# Editing a nanobody against a Pseudomonas carrier domain

Target, from a Pseudomonas carrier domain-containing protein: MSFDTKMVDRHTVLAQVNHLMKEVAPQSVQDNPNLSFLEAGIDSMKLMLLVTRLEDQFQVEFQTDHLAPQFLGSPASVTALLLDHYLTV

Starting nanobody (VHH): DVQLVESGGGLVQPGGSLRLSCAYSGSIDSIYSADWYRQAPGKERELVAGIATGGSGYADSTNYADSVKGRFTISRDSAKNTVYLQMNSLKPEDTAVYYCNALIFVRGRGYNYWGQGTQVTVSS

The predicted pose of the binder on its target:
């Protein structure tokens, strides 16, 4: 490895997503990664903030096709999106 | 040039019903989500209900404040770019100005838009 050894696994990414959820919505439900952000208590304003925080945390810019609930709708879907499309080598 | 237009507020007796509408206009590719908030005089604005579009092949997601569960229903008509709040079994404590907020993507950027509010008064 010519670079630092960054942990890029599902549990680590999901934990970071949950941490950002807690920062933007301290009372959000976080024990079900398949629960949608809206059902977890993240309204439209907090969701926009969350997307911005995700882009900053992971140093990514989500493509327009990924700005949709099937990709950004839950902690699990965001984690999968990041692993499959943004955090790959 | 995106605008939200709210309607459906008014005066109603306890136990009555109202349906609020929030219509979007302008150059819009789609809505991502929309919320209804309310604010009574001297109180903080609070979330009432939210809906996130499920997209093609997916069901919409909804959420409600505990105080309105079972009485209020949020829904949308994507063909009309309108979000509804059906309010049943209204109580005096539901008296407030109701605001619609929407997360809308325009050319790949997300924005939150607000309506000007509609007054709901529940009075015996």
């Amino acid at each position: 490895m010519s670079f630092d050894t960054k942990m890029v696994d599902r549990h680590t990414v999901l934990a970071q997503v949950n941490h950002l959820m807690k920062e933007v919505a301290p009372q959000s439900v976080q024990d079900n990664p398949n629960l949608s952000f809206l059902e977890a208590g993240i309204d439209s304003m907090k969701l926009m903030l969350l997307v911005t925080r995700l882009e900053d945390q992971f140093q990514v810019e989500f493509q327009t096709d990924h700005l949709a609930p099937q990709f950004l709708g839950s902690p699990a879907s965001v984690t999968a999106l990041l692993l499959d499309h943004y955090l790959t080598v | 040039d995106v605008q939200l237009v709210e309607s459906g507020g008014g005066l109603v007796q306890p136990g009555g019903s109202l349906r609020l509408s929030c219509a979007y206009s302008g150059s819009i590719d789609s809505i991502y989500s929309a919320d209804w908030y309310r604010q009574a005089p001297g109180k903080e604005r609070e979330l009432v209900a939210g809906i996130a579009t499920g997209g093609s092949g997916y069901a919409d997601s909804t959420n409600y404040a505990d105080s309105v569960k079972g009485r209020f229903t949020i829904s949308r008509d994507s063909a009309k770019n309108t979000v509804y709040l059906q309010m049943n079994s209204l109580k005096p404590e539901d008296t407030a100005v109701y605001y619609c907020n929407a997360l809308i993507f325009v050319r790949g950027r997300g924005y939150n838009y607000w309506g000007q509010g509609t007054q709901v008064t529940v009075s015996s």

The site combined a hydrophobic surface (target L38, M45, L47, M48, L67, A68, P69 and L72) with a polar spot at target D43 and S44. The binder's Y32, L103 and F105 covered much of the hydrophobic part, while its S33, D35, Y37 and N112 hydrogen-bonded to the polar pair.

Nothing here was measured: the structures and every effect on binding were computational predictions. Numbering runs sequentially along each chain, without an antibody scheme. All replacements were in the binder, and each round was built on and compared with the best design so far, called the reference.

## Round 1: Y32→F/G108→R

Predicted binding after Y32→F/G108→R was greatly improved. In CDR1, F32 kept tyrosine's packing against target L47, L67, A68, P69 and L72, giving up a hydrogen bond to the L72 backbone. In CDR3, glycine had only grazed target T64 and L67. Arginine packed against both, formed a salt bridge with E61 and hydrogen-bonded to the F62 backbone. Binder D29 also gained contact with target T64.

A positive charge suited that acidic edge, though this round alone could not divide the credit. The double variant became the reference.

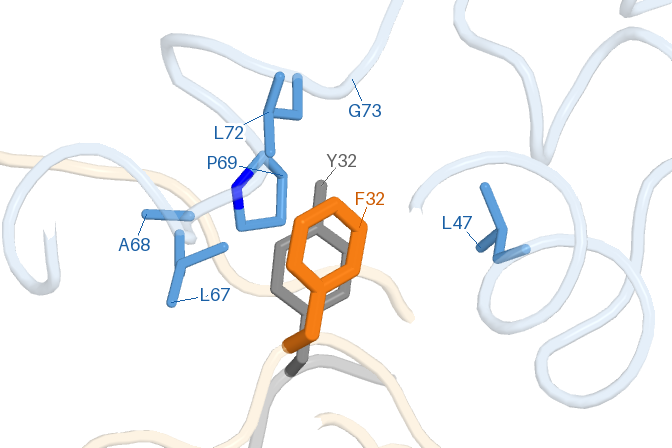
Y32→F beside target L47, L67, A68, P69 and L72, with the old side chain gray, the new one orange and target residues blue. Dashes in these pictures mark polar contacts in a single prediction; the description keeps to bonds found in a majority of the models.

## Round 2: F32→V

The replacement modeled here was F32→V, and it appeared to impair binding severely. Phenylalanine had spanned the hydrophobic patch from target L47 to L72, whereas the variant had no reliable docked structure. Valine was probably too short to cover that surface.

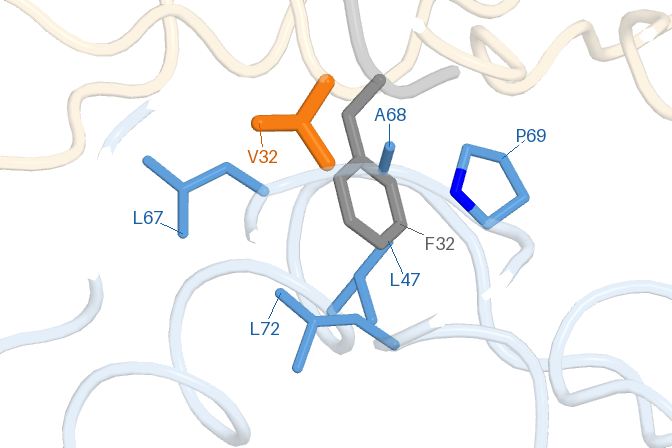
F32→V with target L47, L67, A68, P69 and L72.

## Round 3: N112→M

Carrying N112→M, the binder was predicted to be much weaker than the reference. This CDR3 asparagine had hydrogen-bonded to the target S44 backbone and rested against M45 and M48. Methionine might seem a natural partner for those two, but the complex could not be modeled with confidence. The longer side chain may have lacked room.

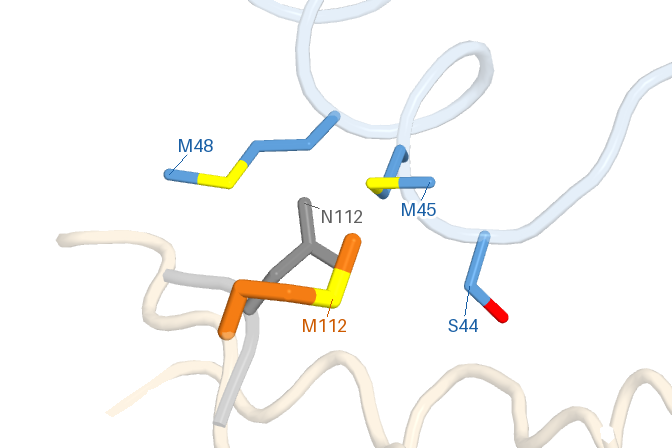
N112→M beside target S44, M45 and M48.

## Round 4: I51→M/L103→I

With I51→M/L103→I, computed affinity fell sharply. I51 in CDR2 had only brushed target L38, while L103 in CDR3 had packed against target L47 and M48. No trustworthy binding arrangement emerged. Moving the branch point closer to the backbone could have spoiled the fit at 103, but an effect from M51 could not be excluded.

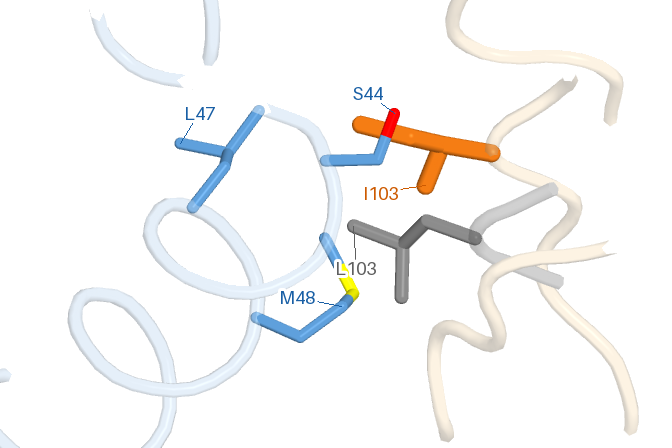
L103→I with target S44, L47 and M48.

## Round 5: R108→G

Predicted binding after R108→G was reduced. Restoring glycine removed the salt bridge to target E61 and the hydrogen bond to the F62 backbone, leaving only faint contact with T64 and L67. Because F32 stayed in place, this isolated a contribution from arginine in round 1. The reference kept R108.

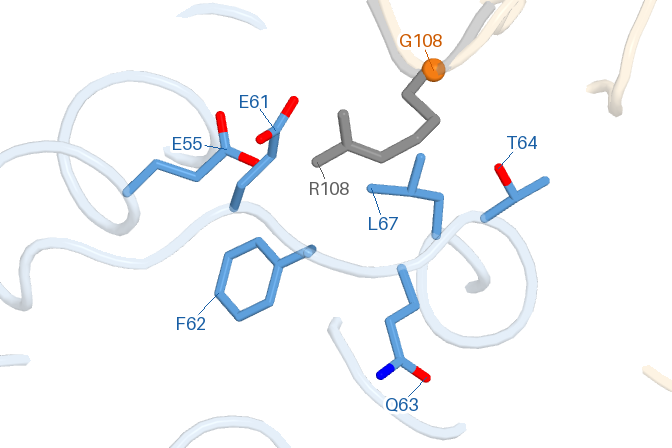
R108→G near target E61, F62, T64 and L67.

## Round 6: F32→I/S33→R

This model carried F32→I/S33→R, which appeared to weaken binding greatly. Of the patch that phenylalanine had covered, isoleucine reached only target L67. Next door in CDR1, arginine traded serine's hydrogen bond to target S44 for one to the I42 backbone, and packed against D43, S44 and L47.

The changes spread further. The binder's G55 backbone and N101 gained hydrogen bonds to target Q70 and S44, respectively. Meanwhile binder D29 and R108 lost their packing on target T64, and binder Y37 lost target M45. The new polar contacts apparently could not make up for the lost packing.

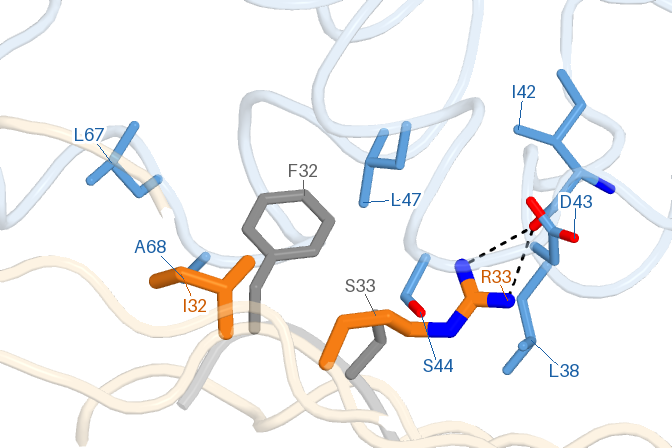
F32→I/S33→R among target I42, D43, S44, L47 and L67.

## Round 7: D35→Y/R108→K

With D35→Y/R108→K, the binder was expected to bind far less well than the reference. D35 in CDR1 had hydrogen-bonded to both the side chain and backbone of target S44, and R108 had paired with target E61. The variant's placement was too uncertain to read contacts from. Tyrosine may have crowded S44, and lysine kept the charge without arginine's reach, so either could have been responsible.

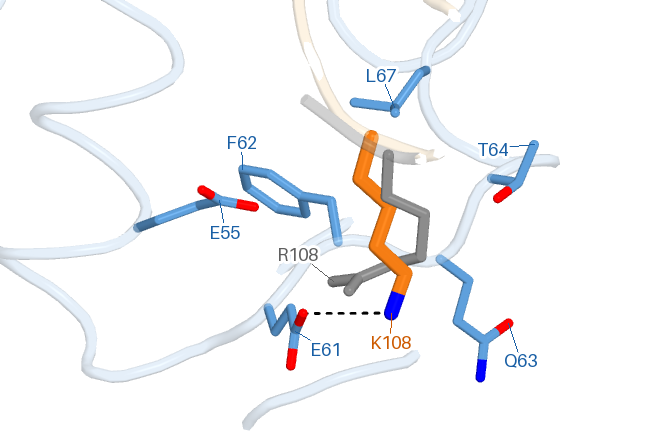
R108→K near target E61, F62, T64 and L67.

## Round 8: S33→A/R108→P

For S33→A/R108→P, computed affinity dropped steeply, and no convincing complex was found. Alanine lacked the hydroxyl that had bonded to target S44. Proline could not form the salt bridge to target E61 and may also have distorted CDR3. The two effects could not be separated.

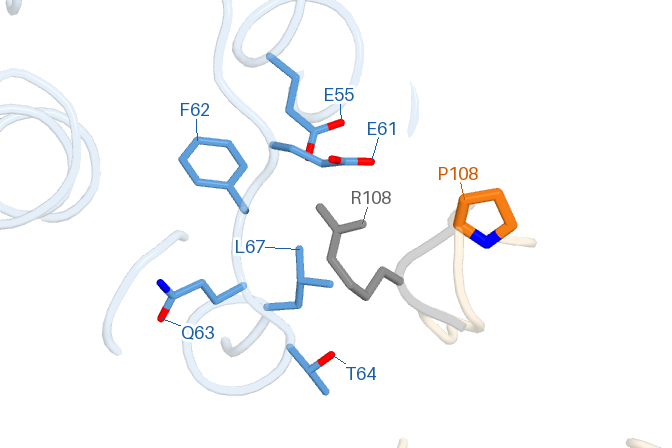
R108→P near target E61, F62, T64 and L67.

## Round 9: D35→K

Predicted binding after D35→K was greatly reduced. Aspartate had sat close to the like-charged target D43, so a positive residue looked attractive on paper, yet the variant did not dock reliably. The likely explanation was that aspartate's short reach and its hydrogen bonds to target S44 mattered more than the repulsion.

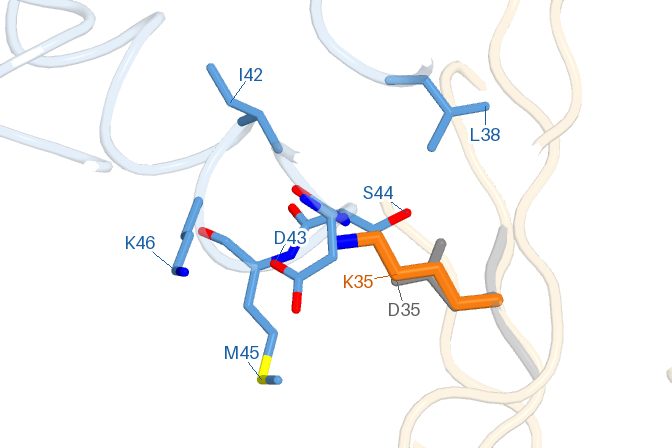
D35→K laid onto the reference pose, beside target D43, S44 and M45.

## Round 10: N112→L

Here N112→L was modeled, and it appeared to impair binding badly. Leucine packed against target S44, M45 and M48 but lost asparagine's hydrogen bond to the S44 backbone. Together with round 3, this suggested that a bulkier, purely hydrophobic side chain fitted poorly next to that polar backbone.

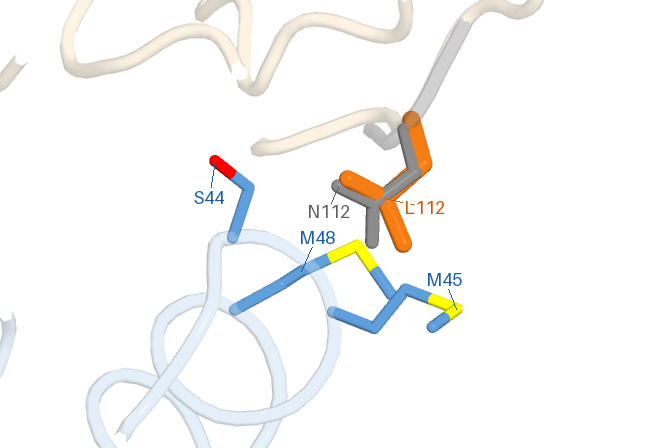
N112→L beside target S44, M45 and M48.

## Round 11: F32→L/T53→L

Carrying F32→L/T53→L, the binder was predicted to be weaker than the reference. L32 retained target L47, A68, P69 and L72 but lost L67. In CDR2, L53 just skimmed target P69, as threonine had. Incomplete coverage at 32 was a plausible cause, consistent with the valine and isoleucine variants, although L53 was not tested alone.

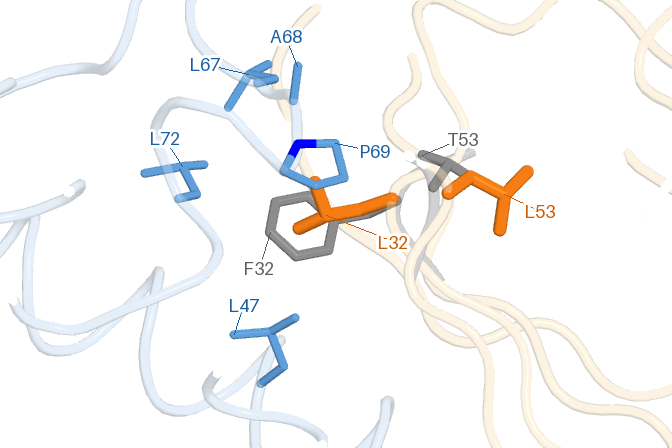
F32→L/T53→L with target L47, L67, A68, P69 and L72.

## Round 12: A34→F/Y111→I

With A34→F/Y111→I, computed affinity went down sharply. A34 in CDR1 had made only marginal contact with target S44, as had Y111 in CDR3 with target M48. The variant gave no dependable complex, which such light contacts did not explain. A large ring at 34 may have disturbed the nanobody's own packing.

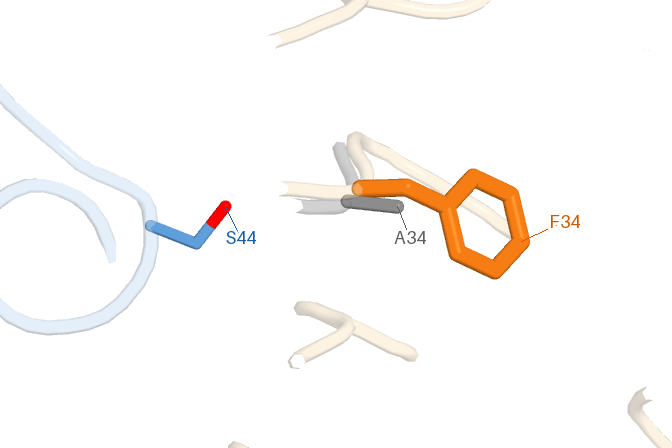
A34→F beside target S44.

## Round 13: D29→S/R108→G

Predicted binding after D29→S/R108→G was about unchanged. In CDR1, serine lost aspartate's packing against target T64 and found no steady partner. Glycine again gave up the salt bridge to target E61 and only grazed L67. Since R108→G alone had been worse, S29 may have compensated, though the contacts did not show how. The reference stayed as it was.

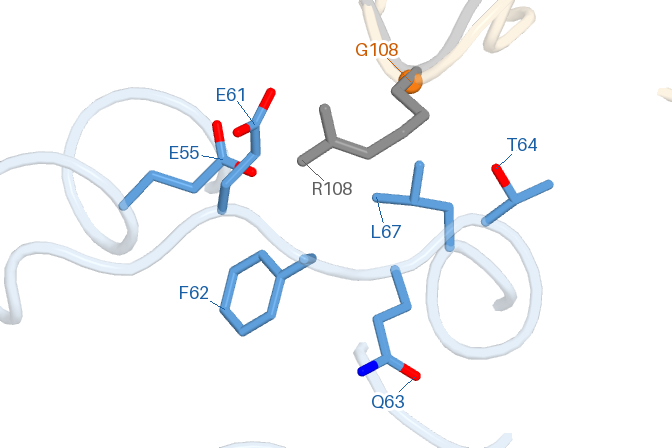
R108→G near target E61, F62, T64 and L67.

## Round 14: T53→I

The replacement modeled here was T53→I, and it appeared to enhance binding. Like threonine, isoleucine made only glancing contact with target P69, but binder Y58 now packed against that proline. The benefit may therefore have been indirect, with a more hydrophobic, still beta-branched residue helping CDR2 settle. This variant became the reference, carrying F32, I53 and R108.

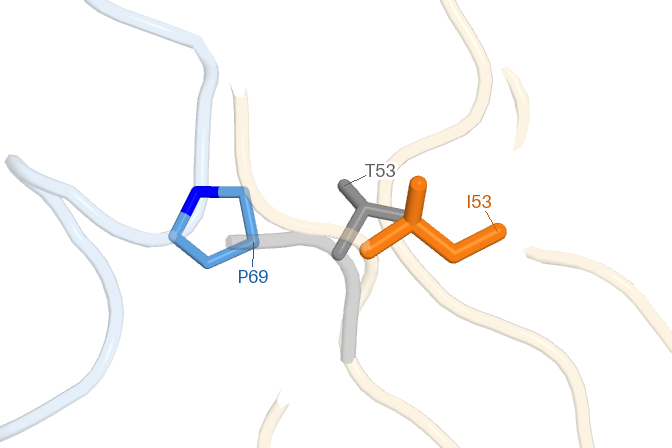
T53→I beside target P69.

## Round 15: S33→N/D35→Q

Carrying S33→N/D35→Q, the binder was predicted to be far weaker than the reference. Both original residues had hydrogen-bonded to target S44, and D35 had also packed against D43. Both replacements were polar but longer, and no credible bound structure resulted. This spot probably needed precise geometry as well as polarity.

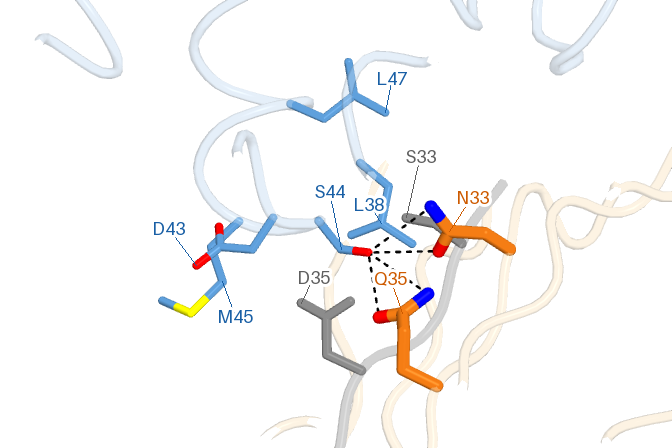
S33→N/D35→Q around target D43, S44 and L47.

## Round 16: R108→Y

For R108→Y, computed affinity fell a long way. In this reference, arginine had paired with target E61 and lain along Q63, T64 and L67. Tyrosine made only fleeting contact with target F62, T64 and L67. The rigid, neutral ring seemed unable to supply either the charge or the close packing.

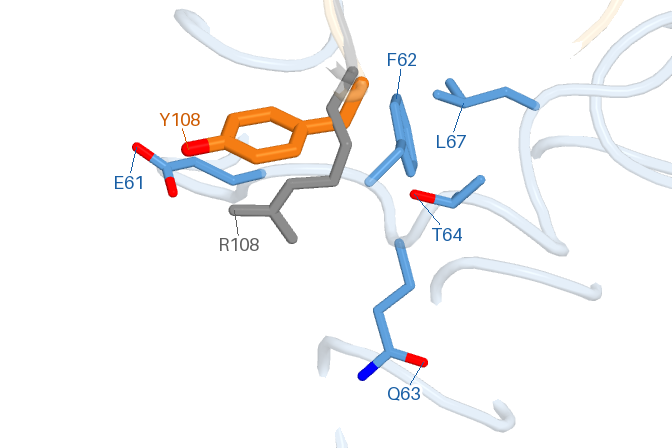
R108→Y near target E61, F62, Q63, T64 and L67.

## Round 17: N112→T

Predicted binding after N112→T was essentially unchanged. Threonine kept the packing against target M45 and M48 but lost the hydrogen bond to the S44 backbone, and binder Y58 lost its packing on target P69. That hydrogen bond thus looked dispensable, and small size with some polarity better explained the results at 112. The reference retained asparagine.

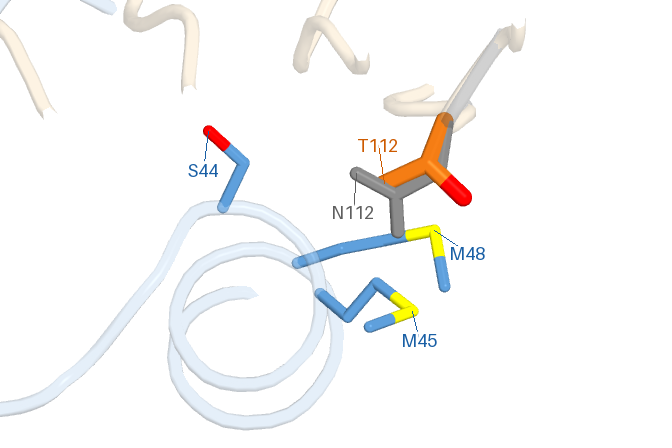
N112→T beside target S44, M45 and M48.

## Round 18: Y58→H/L103→Q

This model carried Y58→H/L103→Q, which appeared to impair binding severely. Y58 in CDR2 had packed against target P69 and Q70 and hydrogen-bonded to the P69 backbone, while L103 had covered target L47 and M48. The variant could not be placed with confidence. Histidine's shorter reach, an amide against a hydrophobic surface, or both could have been the cause.

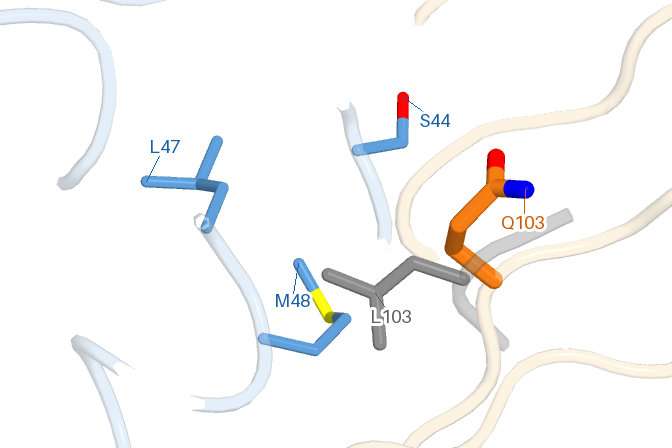
L103→Q with target S44, L47 and M48.

## Round 19: I51→Y/G110→F

Carrying I51→Y/G110→F, the binder was expected to be much weaker than the reference. I51 had been only loosely in touch with target L38, and G110 in CDR3 with target M48. No reliable complex came out, and those contacts offered little explanation. The rings may have crowded the interface or altered the loops.

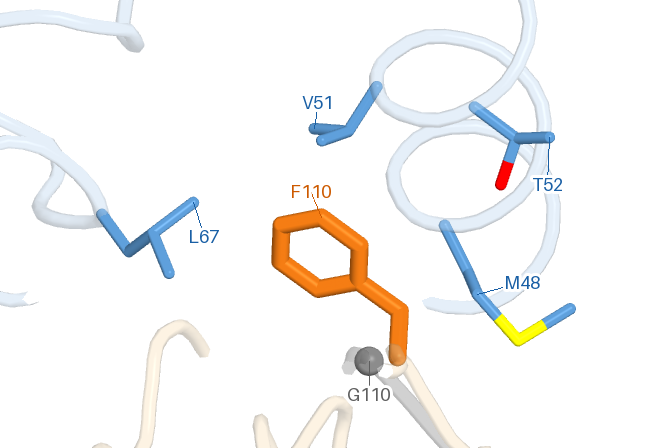
G110→F laid onto the reference pose, near target M48, V51, T52 and L67.

## The best design and what the target favors

The best design came from round 14 and carried Y32→F/T53→I/G108→R. It had a confidently modeled interface and was predicted to bind far better than the start.

Final sequence: DVQLVESGGGLVQPGGSLRLSCAYSGSIDSIFSADWYRQAPGKERELVAGIAIGGSGYADSTNYADSVKGRFTISRDSAKNTVYLQMNSLKPEDTAVYYCNALIFVRRRGYNYWGQGTQVTVSS

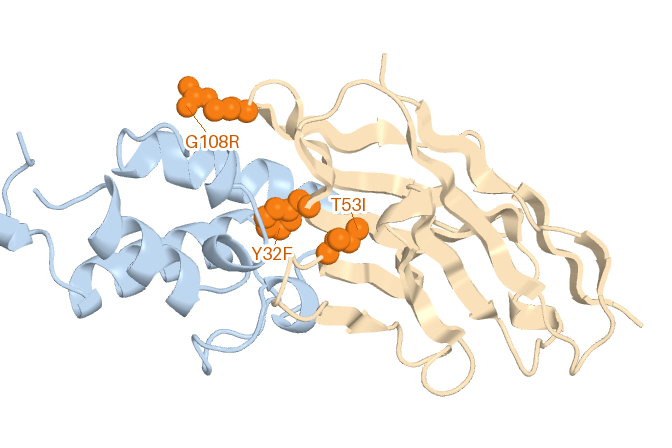
The final complex, with the target pale blue, the binder pale orange and the side chains that differ from the start as orange spheres.

The predictions favored an aromatic ring at binder position 32, spanning target L47, L67, A68, P69 and L72. Binder L103 and F105 extended that hydrophobic cover to target M48 and V51, while the framework's Y37 and W114 rested on target M45. Around target S44, the models preferred short polar side chains: serine at 33, aspartate at 35 despite the nearby target D43, and asparagine or threonine at 112.

At the edges, they favored arginine at 108 facing target E61, although glycine did about as well when paired with S29. Isoleucine at 53 was preferred to threonine, with binder Y58 lying against target P69 and Q70.

The predictions argued against smaller aliphatic residues at 32, lysine at 35, tyrosine at 108, and leucine or methionine at 112. Adding rings at lightly contacting positions such as 34, 51 and 110 also fared poorly, though only paired replacements tested that.